Designing a nanobody against a Methanopyri protein adenylyltransferase

The starting design is a nanobody that rests all three of its binding loops, the CDRs, against a protein adenylyltransferase from Methanopyri. All structures and binding effects here come from computation, and none has been measured.

Target: MSRGDVPDWYVKYLRRRYRLFLEYVRRWRYWVRRIAEVIRERVDPRAEVIVFGSVVKGRATGGSDVDVLVVTERARELRPHEVAGIVEEELDLPEDHPFEFHLTTPEGFETRWRRFLDEYERVG

Starting nanobody: QVQLQESGGGLVQAGGSLRLSCAASGSNRSINVAGWYRQAPGKQREFVAISNDENAHYAGSVKGRFTISRDNAKNTVYLQMNSLEPEDTAVYYCNVFIGLGEYWGQGTQVTVSA

Backbone model:
């Protein structure tokens, strides 16, 4: 799209996207520690929180999300969006934050997730 | 990871209509900005339409004939193409932003015969 035709709302969106990258993606370790604290307090004190993807590999760009895997027995009854909602409310995250929540049981982690994860980091 | 599935392309006579669909899977999050681009053989990819929940913006060549829309419950973006002309013949690509990620479809062929 040529520069002369770019609507103001799209420019504002792109500018906001960059600010969110600087706060949340570049500082992802700070934020995932807070996320893990919320999850263990509000969802399951025995939950494991695992980050994977480009941020762990040191290859995050402006278009990168932060993938957060929550390992909990409560995955049998909760959906990822419910866990995300709890975290979003407690930490006052903007609606367009970069954290992608995934949810699995301990069994699901060992039988499904572990073989597909190459580099990951356990939180706290 | 987010994946996009495009559909709805094909062969149509001039004056006809097609509706393209682009469904996003692999995320629980809604699409922020979405758009459609097209590339005819031997030409550069060109802008067709972009939207968010409140606004839409179109290339001049398609304004009044094409409509971008979305169904946020299905994480799907549409392009309704009416009054098609042979010059609309191209591979159409959807582009969506989810979270901070930007994703592109693989493209769907639209061919408009005289």
């Amino acid at each position: 799209m040529s520069r002369g035709d770019v609507p103001d709302w799209y420019v504002k969106y792109l500018r906001r996207r960059y600010r969110l990258f600087l706060e949340y993606v570049r500082r992802w370790r700070y934020w995932v520690r807070r996320i893990a604290e919320v999850i263990r307090e509000r969802v399951d004190p025995r939950a494991e929180v695992i980050v994977f993807g480009s941020v762990v590999k040191g290859r995050a760009t402006g278009g990168s999300d932060v993938d957060v895997l929550v390992v909990t027995e409560r995955a049998r009854e909760l959906r990822p969006h419910e866990v995300a909602g709890i975290v979003e409310e407690e930490l006052d995250l903007p609606e367009d934050h970069p954290f992608e929540f995934h949810l699995t049981t301990p069994e699901g982690f060992e039988t499904r997730w572990r073989r597909f994860l190459d580099e990951y980091e356990r939180v706290g | 990871q987010v994946q996009l599935q495009e559909s709805g392309g094909g062969l149509v006579q001039a004056g006809g209509s097609l509706r393209l669909s682009c469904a996003a899977s692999g995320s629980n999050r809604s699409i922020n900005v979405a758009g459609w681009y097209r590339q005819a053989p031997g030409k550069q990819r060109e802008f067709v339409a972009i939207s968010n929940d409140e606004n839409a913006h179109y290339a001049g060549s398609v304004k009044g004939r094409f409509t971008i829309s979305r169904d946020n419950a299905k994480n799907t973006v549409y392009l309704q193409m009416n009054s098609l002309e042979p010059e609309d013949t191209a591979v159409y690509y959807c582009n969506v932003f989810i979270g901070l990620g930007e994703y592109w479809g693989q493209g769907t062929q639209v061919t408009v015969s005289a």

Numbering is sequential along each chain, not by an antibody scheme. CDR1 hydrogen-bonds to target H97, F99 and E100, CDR2 gathers around target W9, and CDR3 sets L100 against target R17, L20, F21 and P98. Residues not assigned to the target are the binder's. Each round is compared with the current lead, initially this design, and only gains are carried forward.

Round 1. In CDR3, G101 grazes target G63 and D65, and E102 grazes target R17 and G63. What does G101L+E102D do?

Prediction: The variant is a poorer predicted binder. L101 meets target G63 and S64, and D102 forms a salt bridge with target R17, but Y103 loses its hydrogen bond to target D65, which may help offset those additions.

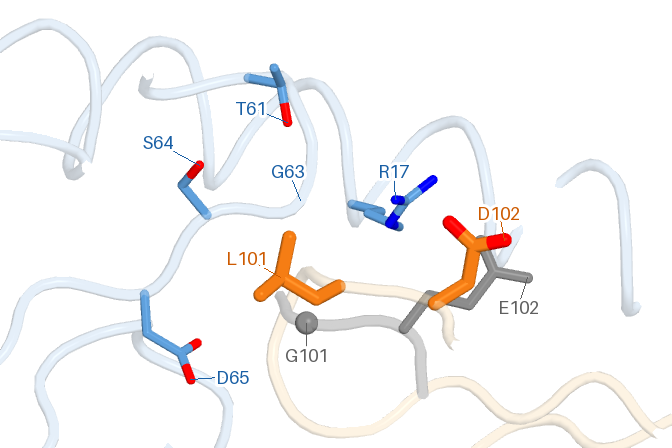
G101L+E102D near target R17, G63, S64 and D65, with old side chains gray, new ones orange and target residues blue. The close-ups each come from a single predicted structure, whose polar contacts are dashed; the discussion ignores those that don't recur across predictions.

Round 2. R29 in CDR1 hydrogen-bonds to the backbone of target H97 and F99, while G99 in CDR3 skims target D96 and H97. How does R29Q+G99P fare?

Prediction: A large predicted loss, with no reliable pose. Glutamine lacks arginine's charge and reach, and proline restricts the backbone, so either could be responsible.

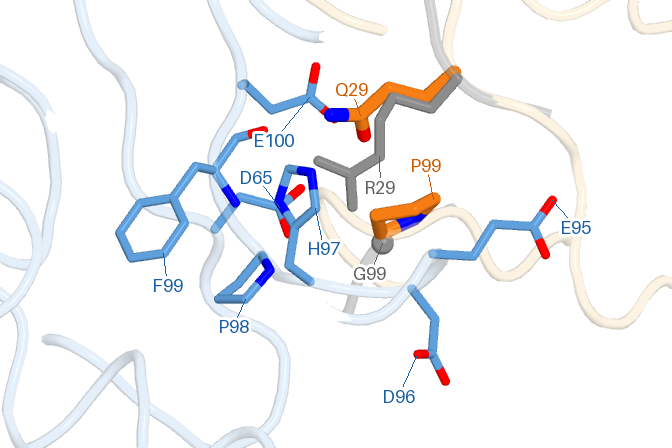
R29Q+G99P laid onto the earlier pose, near target D65 and E95 through E100.

Round 3. In CDR1, S30 has no steady partner and N32 lies against target Y13. What follows from S30R+N32I?

Prediction: This design is predicted to bind more tightly and becomes the current lead. R30 forms a salt bridge with target E95, I32 touches target Y13 and D96, and R29 adds a salt bridge to target D65. Positive charge plausibly suits this acidic surface, and isoleucine the tyrosine ring.

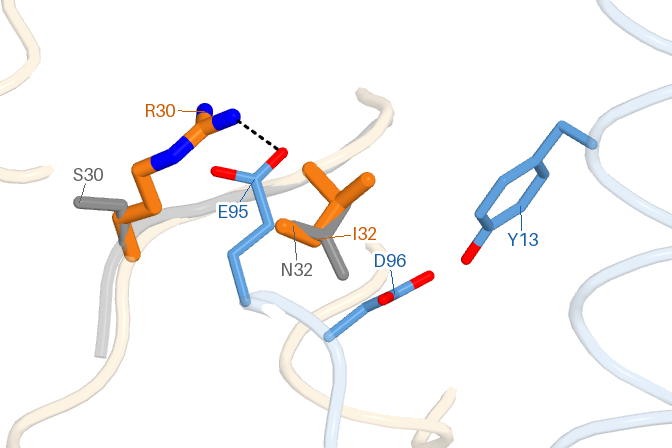
S30R+N32I beside target Y13, E95 and D96.

Round 4. N28 in CDR1 hydrogen-bonds with target E100 and F101, A56 in CDR2 has no steady contact, and L100 sits against target R17, L20, F21 and P98. What about N28R+A56S+L100W?

Prediction: A predicted gain, so all three substitutions join the current lead. R28 hydrogen-bonds to target H81, and S56 brushes target W9. W100 keeps leucine's partners, adds target D65, D96 and H97, and hydrogen-bonds to the backbone of target G63 and S64. The larger ring probably fills this site better, though its share of the gain is not isolated.

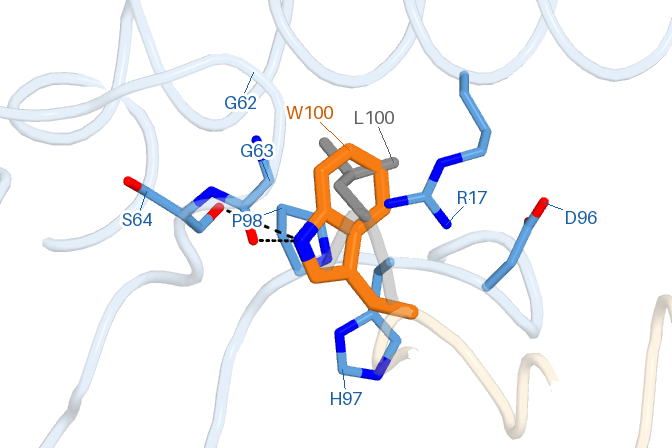
L100W among target R17, G63, S64, D96, H97 and P98.

Round 5. R28 now holds target H81, and R30 pairs with target E95. What happens on reverting them with R28N+R30S?

Prediction: Binding is predicted to be much weaker. Neither replacement finds a steady partner, and R29 lets go of target H97, suggesting that the arginines help position one another.

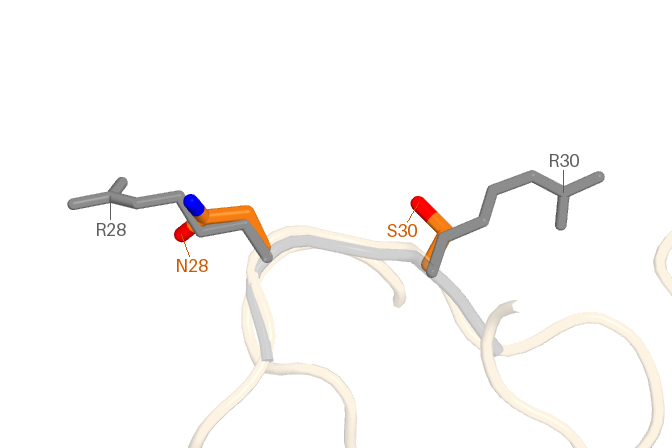
R28N+R30S, with the old binder laid onto the new pose and no target residue close enough to draw.

Round 6. V33 in CDR1 rests on target Y10 and Y13, and N55 in CDR2 on target W9. How does this aromatic patch take V33D+N55F?

Prediction: The pair is computed to be strongly unfavorable, and no dependable pose emerges. Burying aspartate's charge is probably costly, though phenylalanine might also crowd the patch.

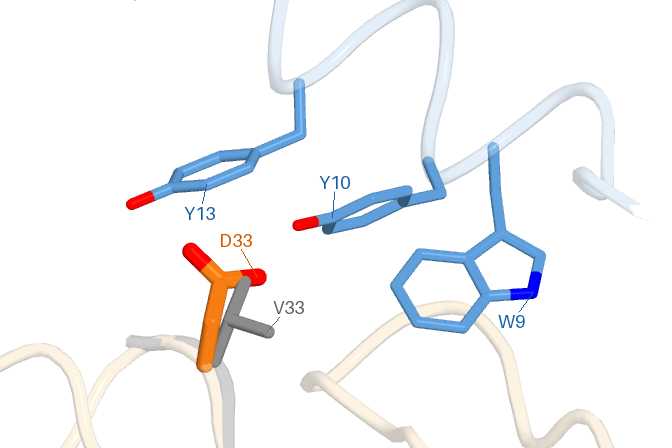
V33D laid onto the earlier pose, by target W9, Y10 and Y13.

Round 7. R28 contacts target H81, and I32 contacts target Y13 and E95. What do the tyrosines of R28Y+I32Y bring?

Prediction: They bring a predicted loss. Y28 spreads over target P80, H81, A84 and F101, while Y32 hydrogen-bonds to the backbone of target E95 but leaves target Y13. Broader contact may not repay the lost charge and nonpolar packing.

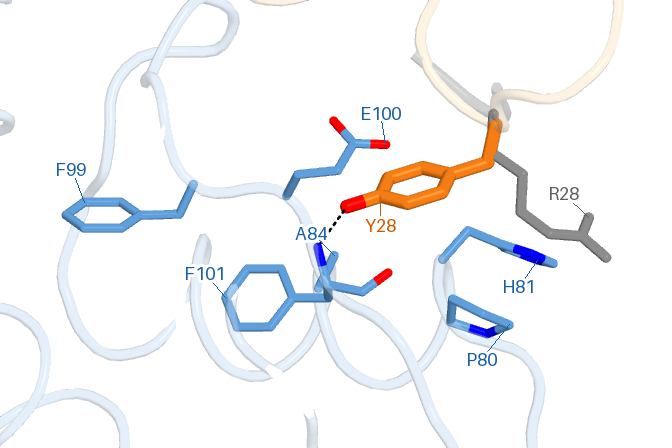
R28Y near target P80, H81, A84 and F101, with the old binder laid onto the new pose.

Round 8. R29 bonds to target E95, H97 and E100. In CDR2, I50 touches target M1, P7, W9 and Y10, and N55 touches target W9. Where does R29F+I50Y+N55S lead?

Prediction: To a far poorer predicted binder that cannot be placed with confidence. Phenylalanine cannot supply arginine's polar bonds, and tyrosine may be too bulky at position 50.

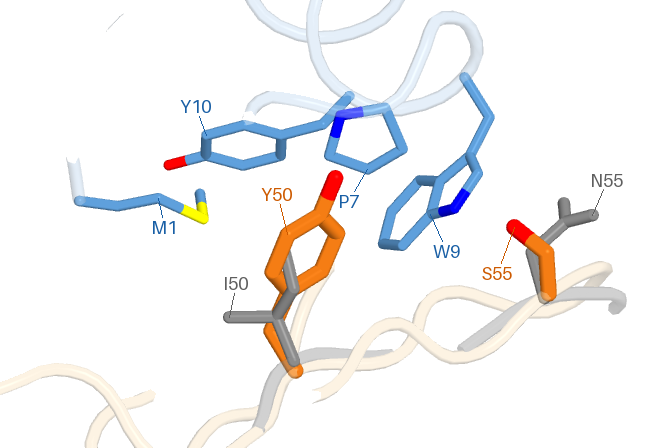
I50Y+N55S laid onto the earlier pose, by target M1, P7, W9 and Y10.

Round 9. R29 and R30 form salt bridges with target E100 and E95, respectively. What is the effect of R29H+R30K?

Prediction: The predicted loss is large. H29 hydrogen-bonds to target E100 but lacks the backbone bonds, and K30 has no steady contact despite its charge. Arginine's long, forked side chain may matter as well as its charge.

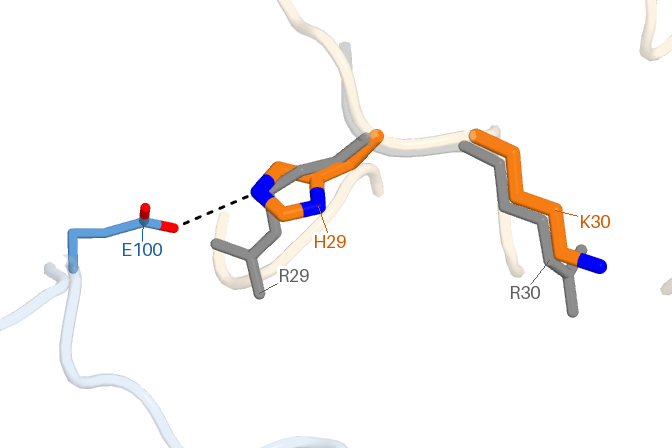
R29H+R30K near target E100, with the old binder laid onto the new pose.

Round 10. N52 in CDR2 leans on target W9, and G99 lightly touches target R17, E95 and D96. How does N52G+G99R compare?

Prediction: It is predicted to bind far more weakly, and its pose is uncertain. Glycine may leave target W9 less covered, or arginine may find no room at position 99.

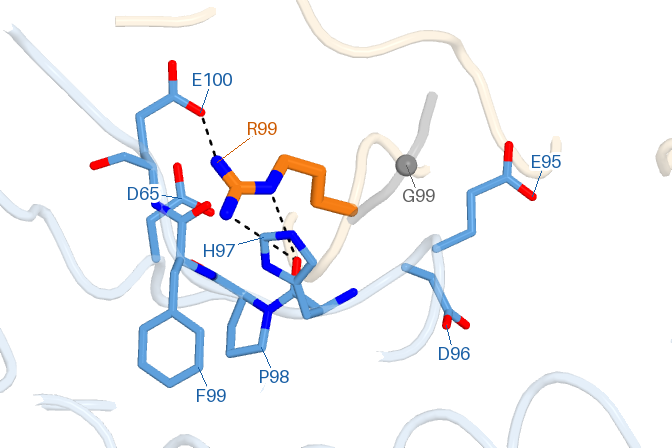
G99R near target D65 and E95 through E100.

Round 11. S56 brushes target W9, F97 in CDR3 lies on target Y13 and R17, and W100 spans the site around target F21 and P98. What comes of S56F+F97M+W100S?

Prediction: A large predicted loss. F56 adds no contact, M97 loses target R17, and S100 makes hydrogen bonds but gives up target L20 and F21. Lost aromatic packing is the likely cost.

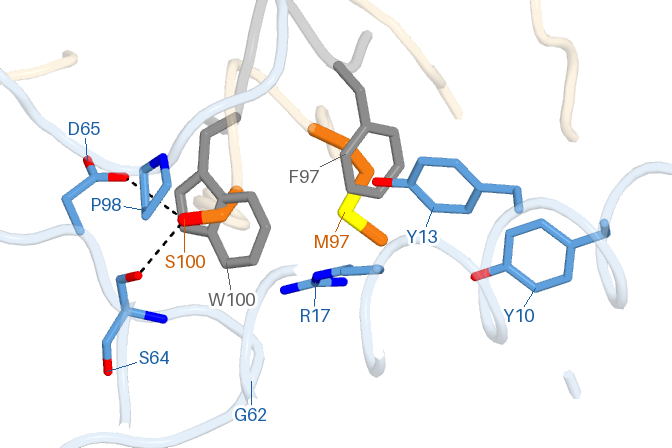
F97M+W100S among target Y13, R17, S64, D65 and P98.

Round 12. R30 pairs with target E95, and W100 bonds to the backbone of target G63 and S64. What does R30S+W100F change?

Prediction: The variant is predicted to bind more weakly. S30 only grazes target E95, and F100 keeps target L20 and F21 but loses those backbone bonds. Either polar loss could account for it.

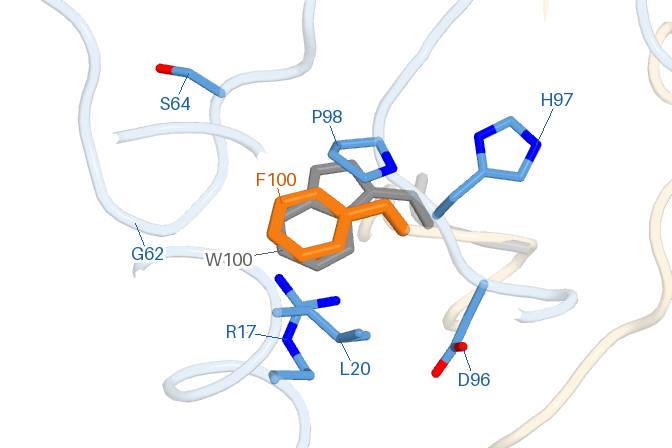
W100F among target R17, L20, S64 and P98.

Round 13. R30 meets target E95, while I50 and N52 both touch target W9. How does R30Y+I50L+N52D turn out?

Prediction: It is computed to be highly unfavorable, with no trustworthy pose. Possible causes include the missing salt bridge, leucine's different branching and a new charge beside target W9.

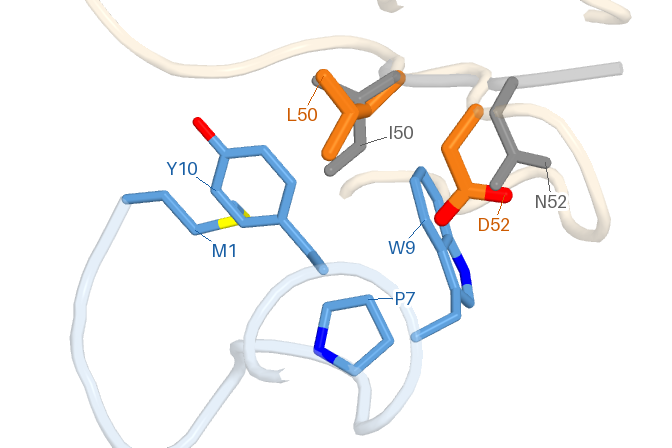
I50L+N52D laid onto the earlier pose, by target M1, P7, W9 and Y10.

Round 14. R28 engages target H81, and R29 engages target E95, H97 and E100. What results from R28G+R29M?

Prediction: A much poorer predicted binder. Neither new residue holds a contact, and R30 loses its salt bridge too. Methionine is long but uncharged, so length alone seems insufficient, although glycine may also loosen the loop.

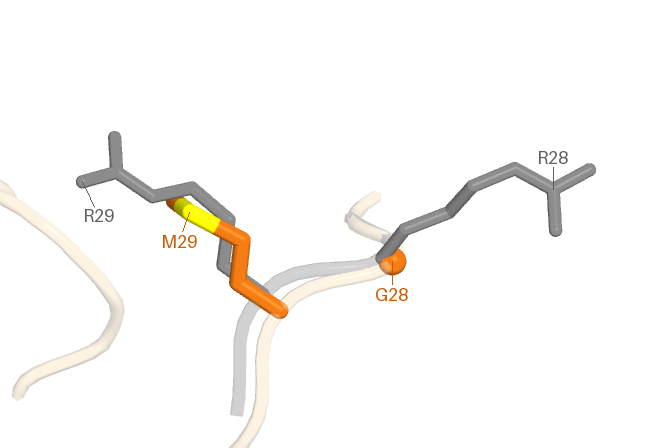
R28G+R29M, with the old binder laid onto the new pose and no target residue near enough to show.

Round 15. R28, R30 and W100 reach target H81, E95 and the G63 loop, respectively. What about R28V+R30S+W100F?

Prediction: The combination gives a large predicted loss. V28 and S30 lack steady partners, while F100 stays against target L20 and F21. Only R28V separates this from the milder loss of round 12, which suggests that R28 contributes in its own right.

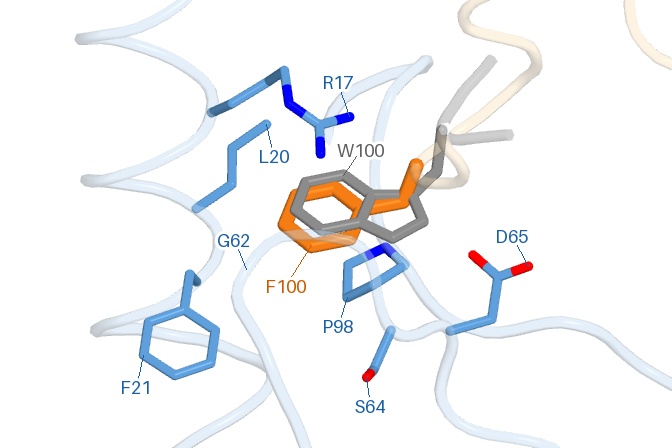
W100F beside target R17, L20, F21, S64 and P98.

Round 16. In the current lead, neither I98 nor G101 in CDR3 steadily touches the target. What does I98L+G101L do?

Prediction: It is computed to be favorable and becomes the current lead. L98 still has no steady contact, while L101 settles against target D65 and E100. That packing may explain the gain, but L98 could help shape the loop. G101L was also part of the loss in round 1, so its setting or companion substitution appears to matter.

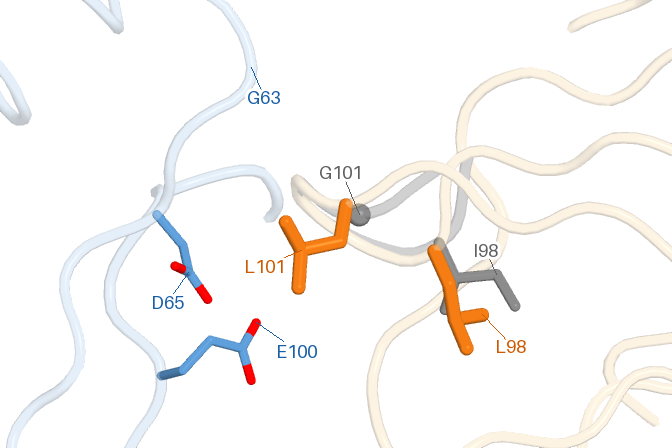
I98L+G101L near target G63, D65 and E100.

Round 17. S56 skims target W9, L98 has no steady partner, and W100 still bonds to target G63 and S64. How does S56A+L98I+W100F fare?

Prediction: It is predicted to bind much more weakly. A56 and I98 make no steady contact, F100 loses those bonds and target F21, and R30 loses its salt bridge. Phenylalanine again looks an incomplete substitute, though it is never tried alone.

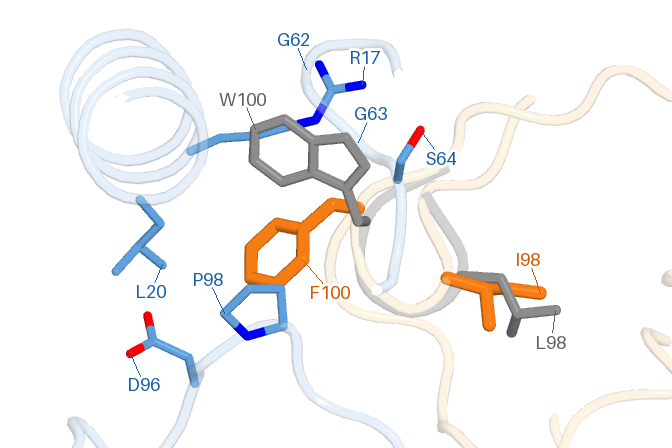
L98I+W100F near target R17, L20, G63 and P98, with the old binder laid onto the new pose.

Round 18. R29 bonds to target E95, H97 and E100, and L101 lies against target D65 and E100. What follows from R29F+L101I?

Prediction: A large predicted loss follows. F29 touches only target D96, and I101 only target D65. R28 and R30 also lose their holds, consistent with R29 anchoring CDR1.

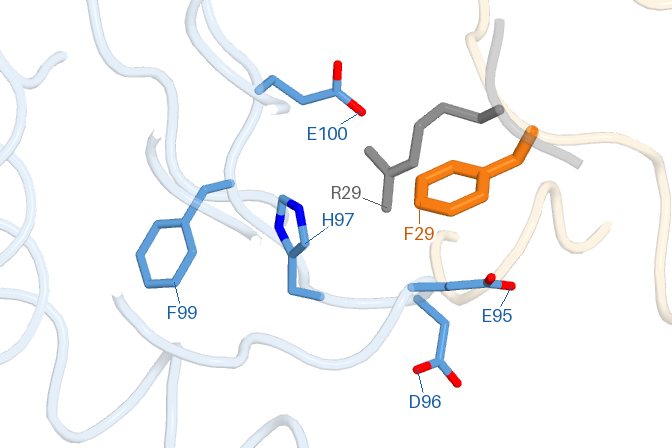
R29F beside target E95, D96, H97, F99 and E100.

Round 19. R28 rests on target H81, and R30 pairs with target E95. What is the effect of R28S+R30S?

Prediction: The result is a far poorer predicted binder. The serines scarcely reach those partners, and R29 loses its backbone bonds to target E95 and H97. It apparently needs its neighbors' support.

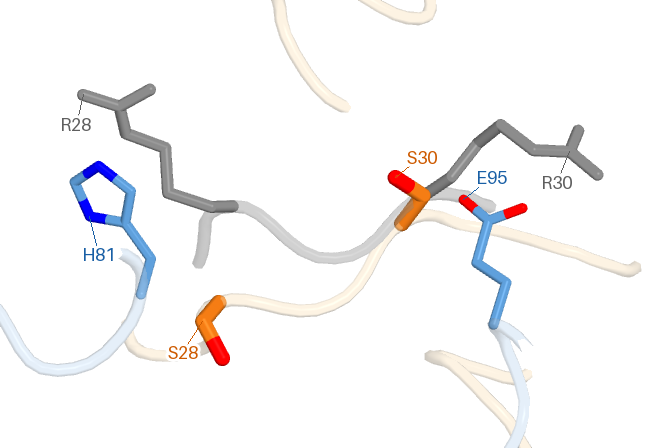
R28S+R30S near target H81 and E95.

The best design is the lead from round 16, which carries N28R+S30R+N32I+A56S+I98L+L100W+G101L. It is a far better predicted binder than the start, with a confidently modelled interface.

Final nanobody: QVQLQESGGGLVQAGGSLRLSCAASGSRRRIIVAGWYRQAPGKQREFVAISNDENSHYAGSVKGRFTISRDNAKNTVYLQMNSLEPEDTAVYYCNVFLGWLEYWGQGTQVTVSA

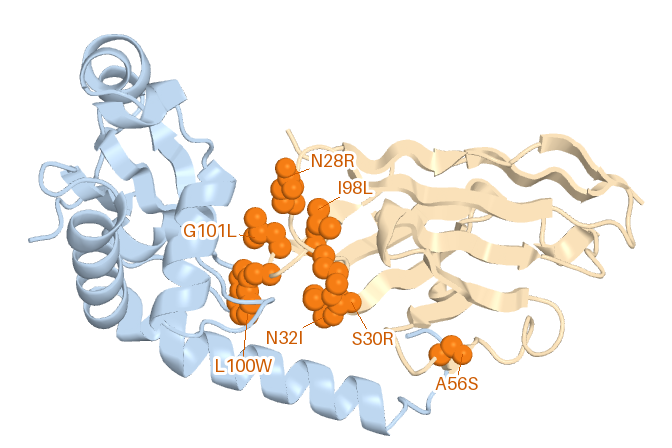
The final complex, with the target pale blue, the binder pale orange and side chains that differ from the start as orange spheres.

What does this target want from a binder? The predictions favor arginines at binder positions 28, 29 and 30, facing target H81 and the acidic stretch from E95 to E100. In CDR3 they favor W100, which combines broad packing with hydrogen bonds to the target backbone, alongside aromatic F97 and nonpolar L101. Against target W9, Y10 and Y13, they favor the branched nonpolar I32, V33 and I50, bordered by neutral N52 and N55.

They disfavor replacing the arginines, shrinking W100, placing acids against the aromatic patch, or giving G99 a rigid or bulky replacement. Because the substitutions come in groups, these preferences are inferences, firmest for the arginines and W100, where the pattern recurs.